The target is the ATP-cone domain of the transcriptional repressor NrdR from Synechococcus sp.

Target sequence: ITVIKRDGCRELFNRTKVLHGLSRACDKTGLDAARLETVVENLELQLQQRTAKEVASSEIGELVLKELKQISEVAYIRFASVYRQFRGIDD

Starting minibinder sequence: SLTPVQKAGKKIAEKAMKKFKKKHKKKLNKLKKAVEAGDLEKAIEVLMQLMKLLGKNKDVRAYYIGALGLSPIDFAPDLAKDIMMMIQ

The predicted pose of the binder on its target:
């Protein structure tokens, strides 16, 4: 599946980039690697259910946030703050 | 493991963060109250404000950018972590 970045550039979905960003945002939150791996697996399942072969990077961020909200409010707050500060959806 | 230069920069940044914590005590308490209340959107808003303020600190930037070689985008997660640790 192809990710359409905010600037319009395209790249293939890379689960390792997502997992790395999660690891950074969740450092010292008590979430272990297995829980973060589950978040990425659930994201991949949701992307596989799409009929379109493209997804906006903003949608990926929102899907990750939805999963984090169910797991840890601290992780959700930290990730959302980083994500929204540098990846604004709209002005 | 950190180099001696990186360790020195870390200590200076930690002192700056202690001063930041004292200077912004009211806003940090606002963040703490929002988290305790489960007001996630308010907590995010206040955390983003604090991240902008801390990210401008010269000693913090010297550590993350200068000593560690990170771009401003790359240390945003560290800023969020540092601030959330201040309210624990």
């Amino acid at each position: 599946i192809t990710v359409i970045k905010r600037d319009g550039c395209r790249e293939l979905f890379n689960r390792t980039k997502v997992l790395h960003g999660l690891s950074r945002a969740c450092d010292k939150t008590g979430l272990d690697a297995a829980r973060l791996e589950t978040v990425v697996e659930n994201l991949e399942l949701q992307l596989q259910q799409r009929t379109a072969k493209e997804v906006a990077s903003s949608e990926i961020g929102e899907l990750v946030l939805k999963e984090l909200k169910q797991i840890s409010e601290v992780a959700y707050i930290r990730f959302a703050s980083v994500y929204r500060q540098f990846r604004g959806i709209d002005d | 493991s950190l180099t001696p230069v990186q360790k020195a920069g870390k200590k200076i940044a930690e002192k700056a963060m202690k001063k930041f914590k004292k200077k912004h005590k009211k806003k940090l308490n606002k963040l703490k109250k929002a988290v305790e209340a489960g007001d996630l959107e308010k907590a995010i808003e206040v955390l983003m404000q604090l991240m902008k303020l801390l990210g401008k600190n010269k000693d913090v930037r010297a550590y993350y950018i200068g000593a560690l070689g990170l771009s401003p985008i790359d240390f945003a997660p560290d800023l969020a972590k540092d601030i959330m640790m201040m309210i624990q």

All structures are computed models, and the binding outcomes drawn from them are predictions, not measurements.

## Step 1: positions 51 and 80

Changing binder methionine 51 to glutamate and alanine 80 to isoleucine makes predicted affinity fall sharply. Originally, Met51 in helix 2 lies against target Ser81 and Val82, and Ala80 in helix 4 meets target Arg78. The variant cannot be placed reliably on the target. A charge beside valine or crowding at position 80 could be responsible, and the starting design is retained.

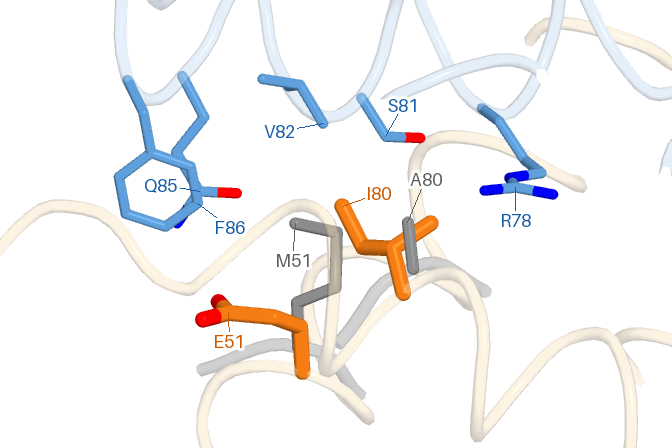
Binder alanine 80 to isoleucine and methionine 51 to glutamate near target Arg78, Ser81 and Val82, with old side chains gray, new ones orange and target residues blue. Here and below, any dashes link polar atoms that lie close in one sampled model; the text follows the consensus of the predictions, so the two can differ.

## Step 2: positions 43, 76 and 77

Alanine 43 to leucine, alanine 76 to phenylalanine and proline 77 to tryptophan together have a strongly negative predicted effect. In the starting binder, Ala43 contacts target Ile77, Ala76 contacts target Val82, and Pro77 meets target Arg24 and Val82. All three replacements add bulk that may not fit, but no dependable complex emerges to show which matters. None is kept.

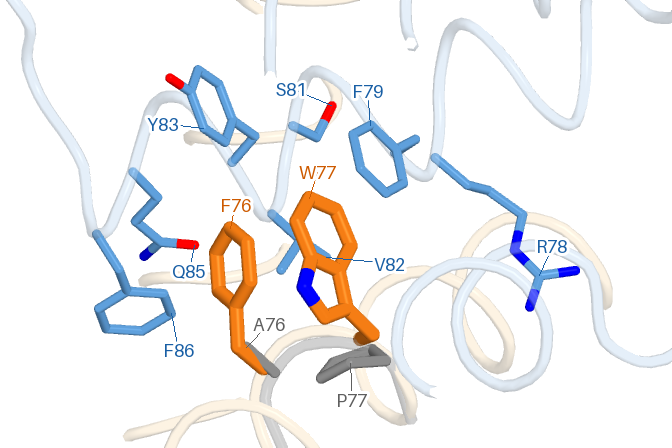
Binder proline 77 to tryptophan and alanine 76 to phenylalanine, overlaid on the earlier pose near target Arg78, Val82 and Phe86.

## Step 3: positions 51 and 77

With binder methionine 51 to alanine and proline 77 to isoleucine, predicted affinity falls steeply. Ala51 loses the methionine's contacts with target Ser81 and Val82, while the isoleucine keeps target Arg24 and Val82 and adds Ala25. The cost may lie in the lost packing or in the fit of a branched side chain within helix 4. The starting design remains the best so far.

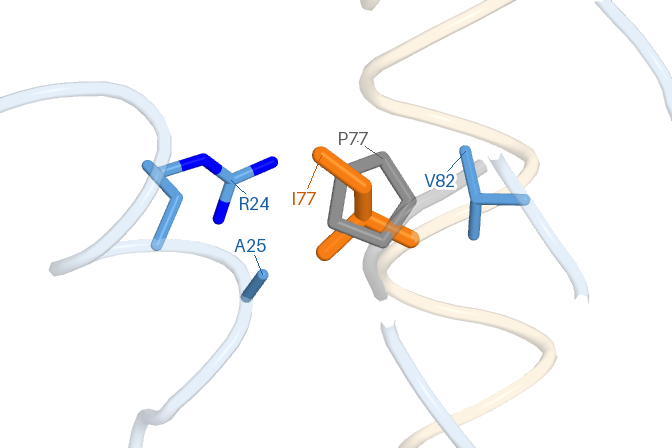
Binder proline 77 to isoleucine beside target Arg24, Ala25 and Val82.

## Step 4: positions 41, 44 and 81

The binder replacements are glutamate 41 to leucine, isoleucine 44 to leucine and lysine 81 to isoleucine. Their predicted effect is strongly negative, and they are discarded. Beforehand, Glu41 and Lys81 form salt bridges with target Arg84 and Asp27, respectively, and Ile44 sits among target Tyr76, Ile77, Ala80 and Arg84. Hydrocarbon side chains cannot preserve those charge pairs, a plausible cost, although the variant's binding mode is uncertain.

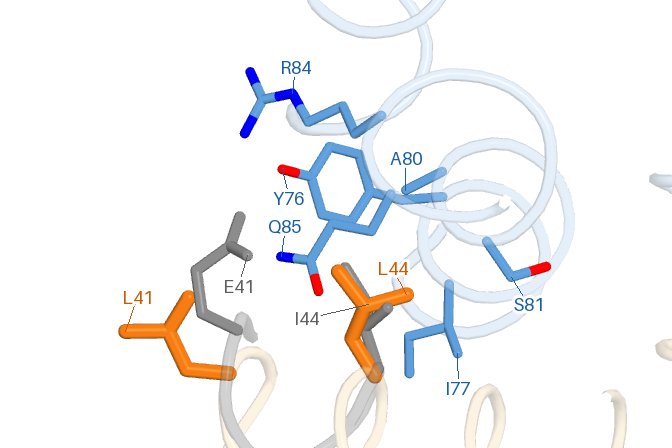
Binder isoleucine 44 to leucine and glutamate 41 to leucine, with target Tyr76, Ile77, Ala80 and Arg84.

## Step 5: positions 51, 57 and 77

With binder methionine 51 to asparagine, asparagine 57 to aspartate and proline 77 to phenylalanine, predicted affinity rises. Phe77 retains target Arg24 and Val82 and extends to Gly21, Ala25 and Phe79. Binder Asn51 only grazes target Val82 and Gln85, and loop position 57 has no lasting contact in either form. Binder Asp74 also gains a hydrogen bond to target His20. The broader packing and new bond may help, but no replacement is tested alone. All three are carried forward.

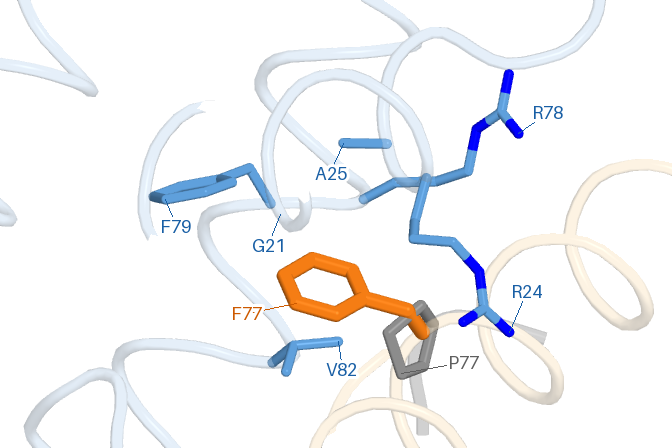
Binder proline 77 to phenylalanine among target Gly21, Arg24, Ala25, Phe79 and Val82.

## Step 6: positions 51 and 71

Returning binder asparagine 51 to methionine and changing serine 71 to aspartate leaves predicted affinity about level. Like the asparagine, Met51 only skims target Val82 and Gln85, now also brushing Ser81. Binder loop position 71 has no stable partner before or after. Both sites appear peripheral here, and a new contact between binder Met84 and target Val74 brings no evident gain. The step 5 design stays.

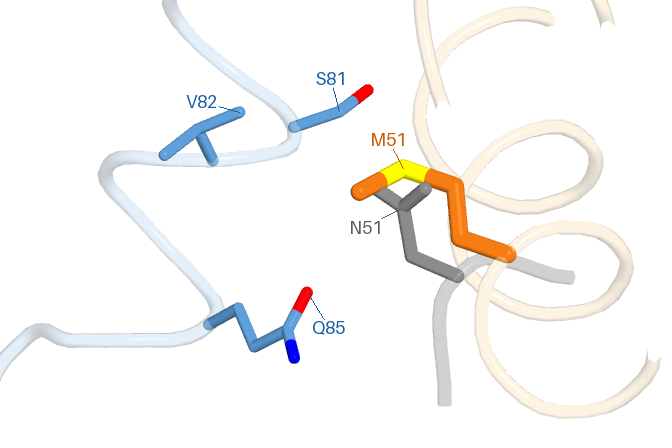
Binder asparagine 51 to methionine near target Ser81, Val82 and Gln85.

## Step 7: positions 40, 44 and 48

Changing binder leucine 40 to arginine, isoleucine 44 to tyrosine and methionine 48 to alanine produces a large fall in predicted affinity. Arg40 forms a salt bridge with target Glu73 and a hydrogen bond to the backbone of target Lys69, but approaches that lysine's positive charge and loses target Ile77. Tyr44 exchanges target Tyr76 for Ser81 and Arg84. Where binder Met48 lay against those last two residues, Ala48 scarcely reaches the serine. The new polar bonds apparently cannot offset the altered packing and possible repulsion, and the set is dropped.

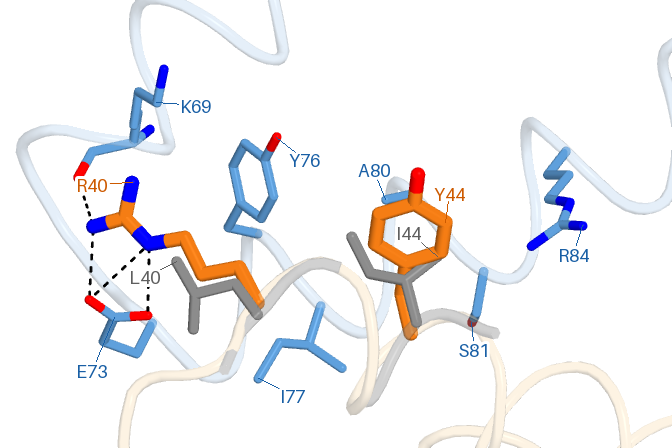
Binder isoleucine 44 to tyrosine and leucine 40 to arginine, with target Lys69, Glu73, Tyr76, Ile77 and Arg84.

## Step 8: position 80

On its own, binder alanine 80 to leucine has a strongly negative predicted effect. The alanine rests against target Arg78, whereas the leucine variant finds no reliable placement. Together with the isoleucine in step 1, this suggests that helix 4 approaches the target too closely here for a large side chain. Alanine is retained.

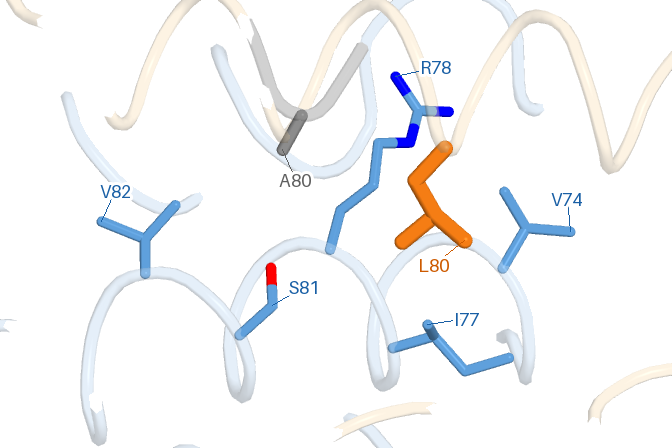
Binder alanine 80 to leucine, overlaid on the earlier pose near target Ile77, Arg78 and Ser81.

## Step 9: positions 44 and 77

When the binder takes isoleucine 44 to valine and phenylalanine 77 to alanine, predicted affinity rises. Val44 keeps target Ile77 and Ala80 and trades Tyr76 for Ser81, while binder Glu41 gains a hydrogen bond to that tyrosine. Ala77 gives up the ring's broad contacts and only brushes target Arg24 and Val82. Smaller side chains may let the helices settle better, though the two contributions cannot be separated. This becomes the best design so far.

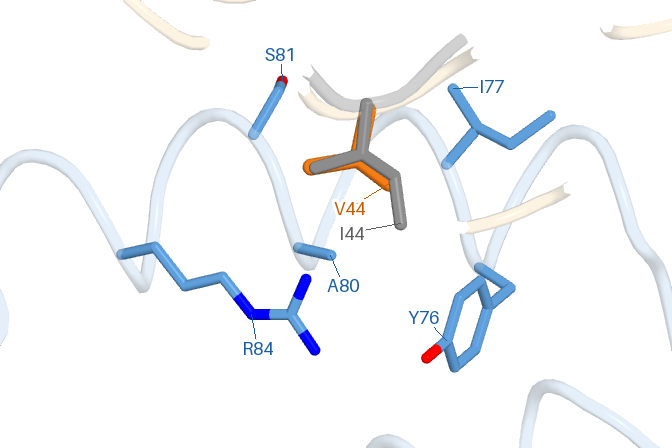
Binder isoleucine 44 to valine beside target Tyr76, Ile77, Ala80 and Ser81.

## Step 10: position 77

The predicted effect of binder alanine 77 to leucine is negative, so alanine stays. Leu77 makes fuller contact with target Arg24 and Val82 and adds Ala25. Elsewhere, binder Met48 loses target Ser81 and binder Lys52 gains target Gln85. Added bulk on helix 4 may therefore disturb helix 2 in this design, although step 5 shows that a large residue can be accommodated in another context.

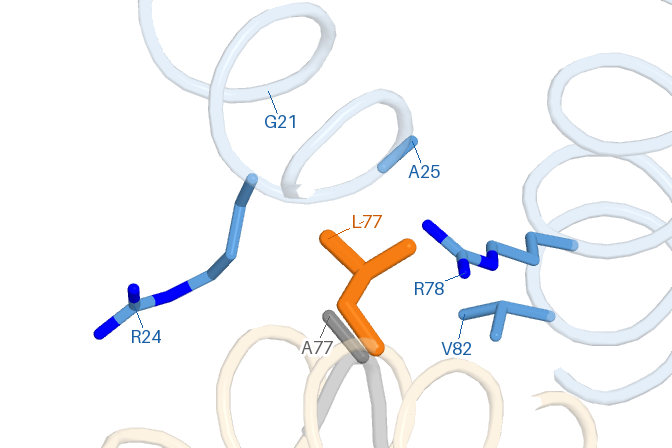
Binder alanine 77 to leucine near target Arg24, Ala25 and Val82.

## Step 11: positions 47 and 81

With binder leucine 47 to methionine and lysine 81 to arginine, predicted affinity falls. Met47 contacts target Ile77 and Ser81, as the leucine does. Arg81 preserves the salt bridge to target Asp27 and the contact with Arg78, losing only the packing against the aspartate. These small differences do not clearly explain the result, and neither replacement is kept.

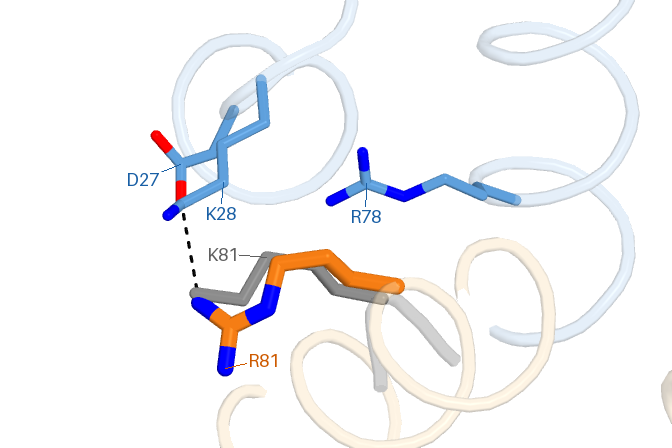
Binder lysine 81 to arginine with target Asp27, Lys28 and Arg78.

## Step 12: positions 51 and 77

Binder asparagine 51 to serine, paired with alanine 77 to phenylalanine, makes predicted affinity fall sharply. Position 51 keeps its faint contact with target Gln85, but the binder shifts, and Phe77 lies against target Val74 and Arg78, away from its step 5 site.

Binder Ile73 gains target Ser81 and Val82, and binder Asp74 pairs with target Arg78. However, binder Val44, Leu47 and Pro72 lose target Ser81, Ile77 and Phe86, respectively. The ring's fit seems to depend on the surrounding sequence, and the step 9 design stands.

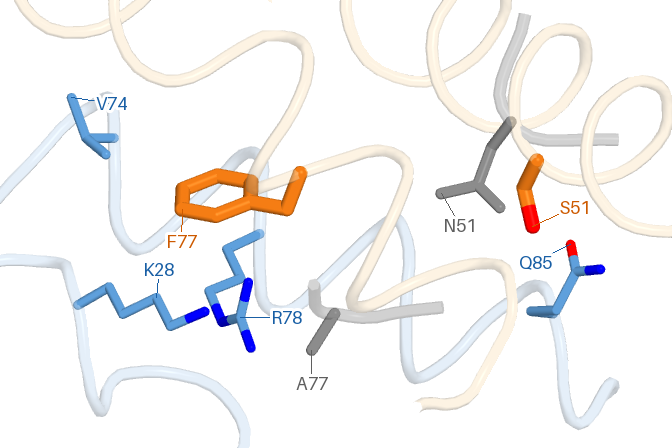
Binder alanine 77 to phenylalanine and asparagine 51 to serine, with the old binder overlaid on the new pose near target Val74, Arg78 and Gln85.

## Step 13: position 73

Predicted affinity is essentially unchanged by binder isoleucine 73 to valine. The isoleucine touches target Phe86 and Asp90, while the shorter valine reaches only Phe86. A nonpolar contact with the charged aspartate thus appears to contribute little. The replacement is not carried forward.

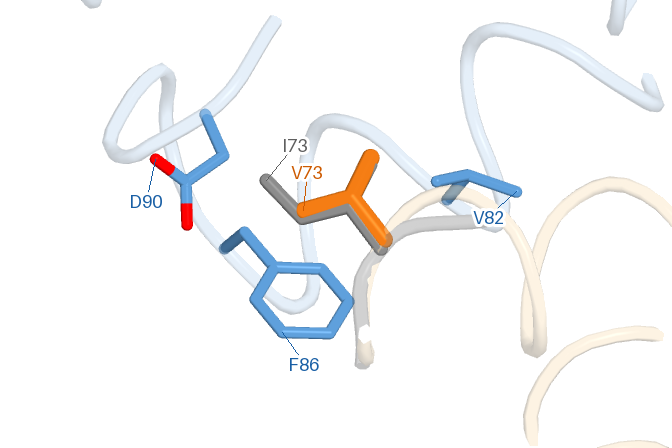
Binder isoleucine 73 to valine near target Val82, Phe86 and Asp90.

## Step 14: positions 43, 76 and 78

For binder alanine 43 to glycine, alanine 76 to leucine and aspartate 78 to proline, the predicted effect is strongly negative. In the best design so far, Ala43 meets target Ile77, Ala76 lies against target Val82 and Phe86, and Asp78 forms a salt bridge with target Arg24. The variant yields no trustworthy complex and is discarded. Glycine and proline tend to destabilize helices, proline removes the charge, and leucine may crowd its site, so any could contribute.

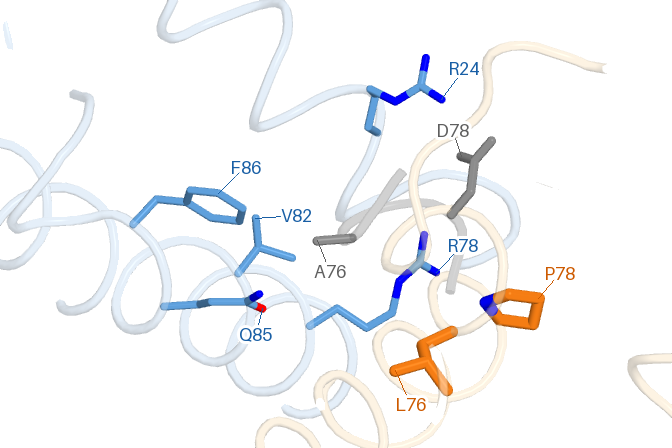
Binder alanine 76 to leucine and aspartate 78 to proline, overlaid on the earlier pose near target Arg24, Val82 and Phe86.

## Step 15: positions 70 and 81

Changing binder leucine 70 to alanine and lysine 81 to histidine has a negative predicted effect. Loop position 70 loses a marginal contact with target Arg24. His81, shorter than lysine and usually neutral, keeps target Arg78 but no longer engages Asp27. A new backbone hydrogen bond between binder Asp74 and target Arg24 apparently does not compensate. Leaving position 81 without any salt bridge may be the cost, though it is not isolated. Both replacements are dropped.

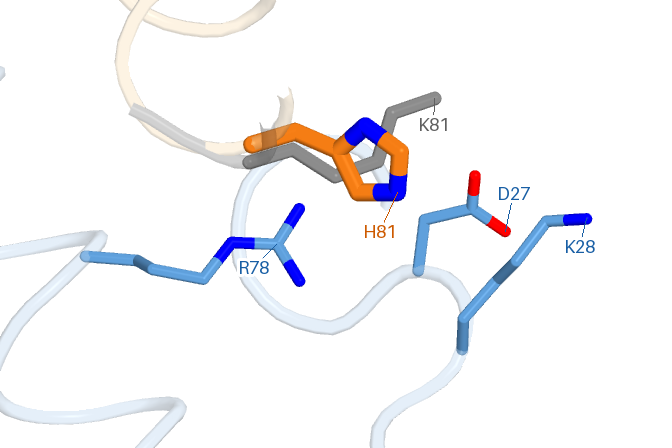
Binder lysine 81 to histidine beside target Asp27, Lys28 and Arg78.

## Step 16: positions 40 and 80

Combining binder leucine 40 to arginine with alanine 80 to leucine brings a steep fall in predicted affinity. Leu40 normally contacts target Lys69, Glu73, Tyr76 and Ile77, and binder Ala80 contacts target Arg78. The variant's placement is too uncertain to assign new contacts. Step 8 suggests that Leu80 could account for the fall alone, so little is learned about the arginine. Neither is kept.

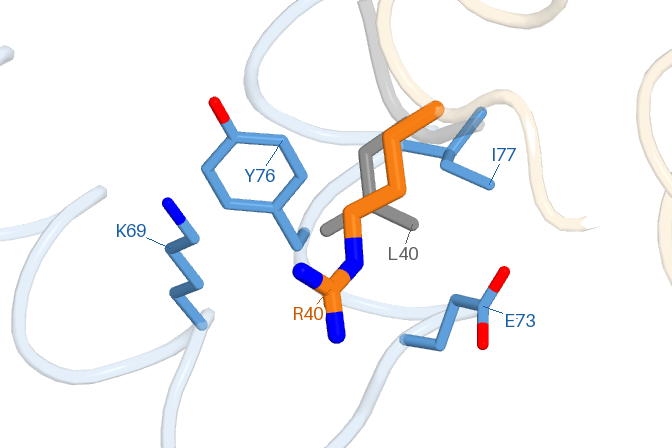
Binder leucine 40 to arginine among target Lys69, Glu73, Tyr76 and Ile77.

## Step 17: positions 73 and 81

With binder isoleucine 73 to valine and lysine 81 to glutamate, the predicted effect is roughly neutral. Val73 again keeps target Phe86 and loses Asp90. Glu81 replaces the salt bridge to target Asp27 with bridges to target Arg24, Lys28 and Arg78, but remains near the like-charged aspartate. This mixed patch seems to accept either charge, with the new attractions perhaps balanced by repulsion. The step 9 design remains the best so far.

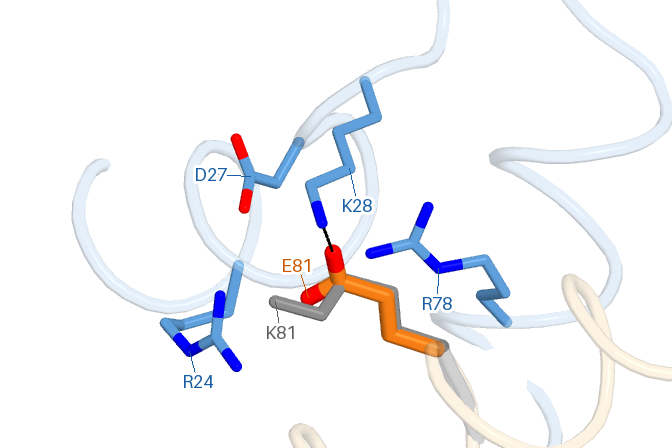
Binder lysine 81 to glutamate with target Arg24, Asp27, Lys28 and Arg78.

## Step 18: position 73

Binder isoleucine 73 to arginine has a positive predicted effect and is kept. Arg73 preserves the contact with target Phe86, forms a salt bridge with target Asp90 and donates a hydrogen bond to the backbone of target Ile89. Arginine probably suits this site because its long side chain can lie against the aromatic ring while its charged tip complements the acidic loop.

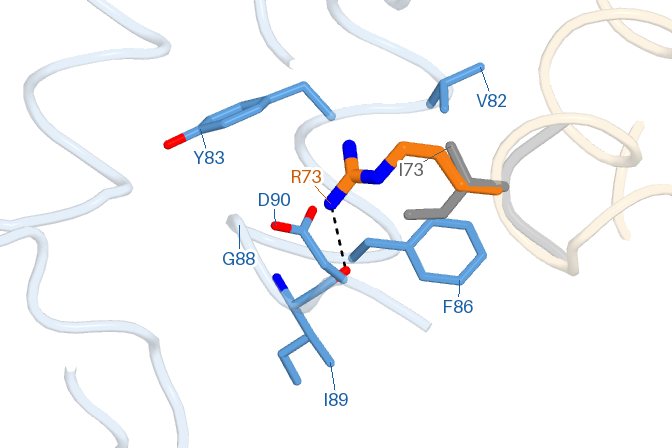
Binder isoleucine 73 to arginine near target Phe86, Ile89 and Asp90.

## The final design

The step 18 design is the best overall, with a confidently modeled interface and predicted affinity far above that of the start. It carries isoleucine 44 to valine, methionine 51 to asparagine, asparagine 57 to aspartate, isoleucine 73 to arginine and proline 77 to alanine.

Final sequence: SLTPVQKAGKKIAEKAMKKFKKKHKKKLNKLKKAVEAGDLEKAVEVLMQLNKLLGKDKDVRAYYIGALGLSPRDFAADLAKDIMMMIQ

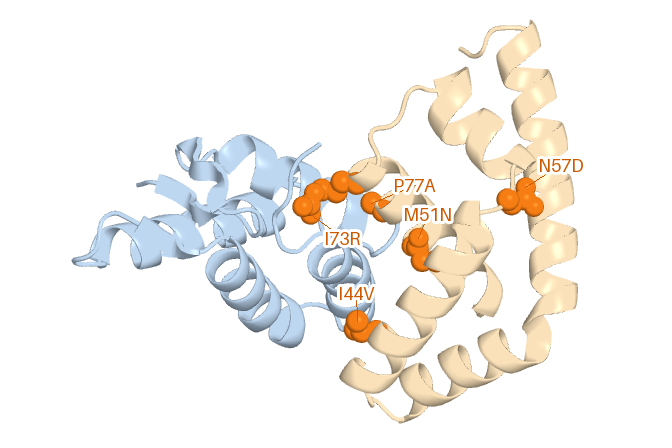
The whole final complex, with the target pale blue, the binder pale orange and side chains that differ from the start as orange spheres.

## What the target wants from a binder

The predictions favor a largely nonpolar face on binder helix 2, where Leu40, Ala43, Val44, Leu47 and Met48 cover the target helix around Ile77 and Ser81. Beside them, binder Glu41 supplies a polar partner for target Tyr76 and Arg84.

On helix 4, they favor alanines at 76, 77 and 80, facing target Val82, Arg24 and Arg78, with binder Met84 covering target Ile77 and Arg78. Charged binder residues surround these contacts: Asp74 and Asp78 pair with target Arg24, Lys81 with target Asp27, and Arg73 with target Asp90. Arg73 is the only predicted gain traced to a single replacement, and glutamate appears about as acceptable as lysine at 81.

The clearest thing to avoid is bulk at binder position 80, while bulk at 77 is a risk that depends on context. The predictions also disfavor combinations that enlarge Ala76, remove salt bridges without replacing them, put arginine at 40, or introduce glycine and proline into the contact helices.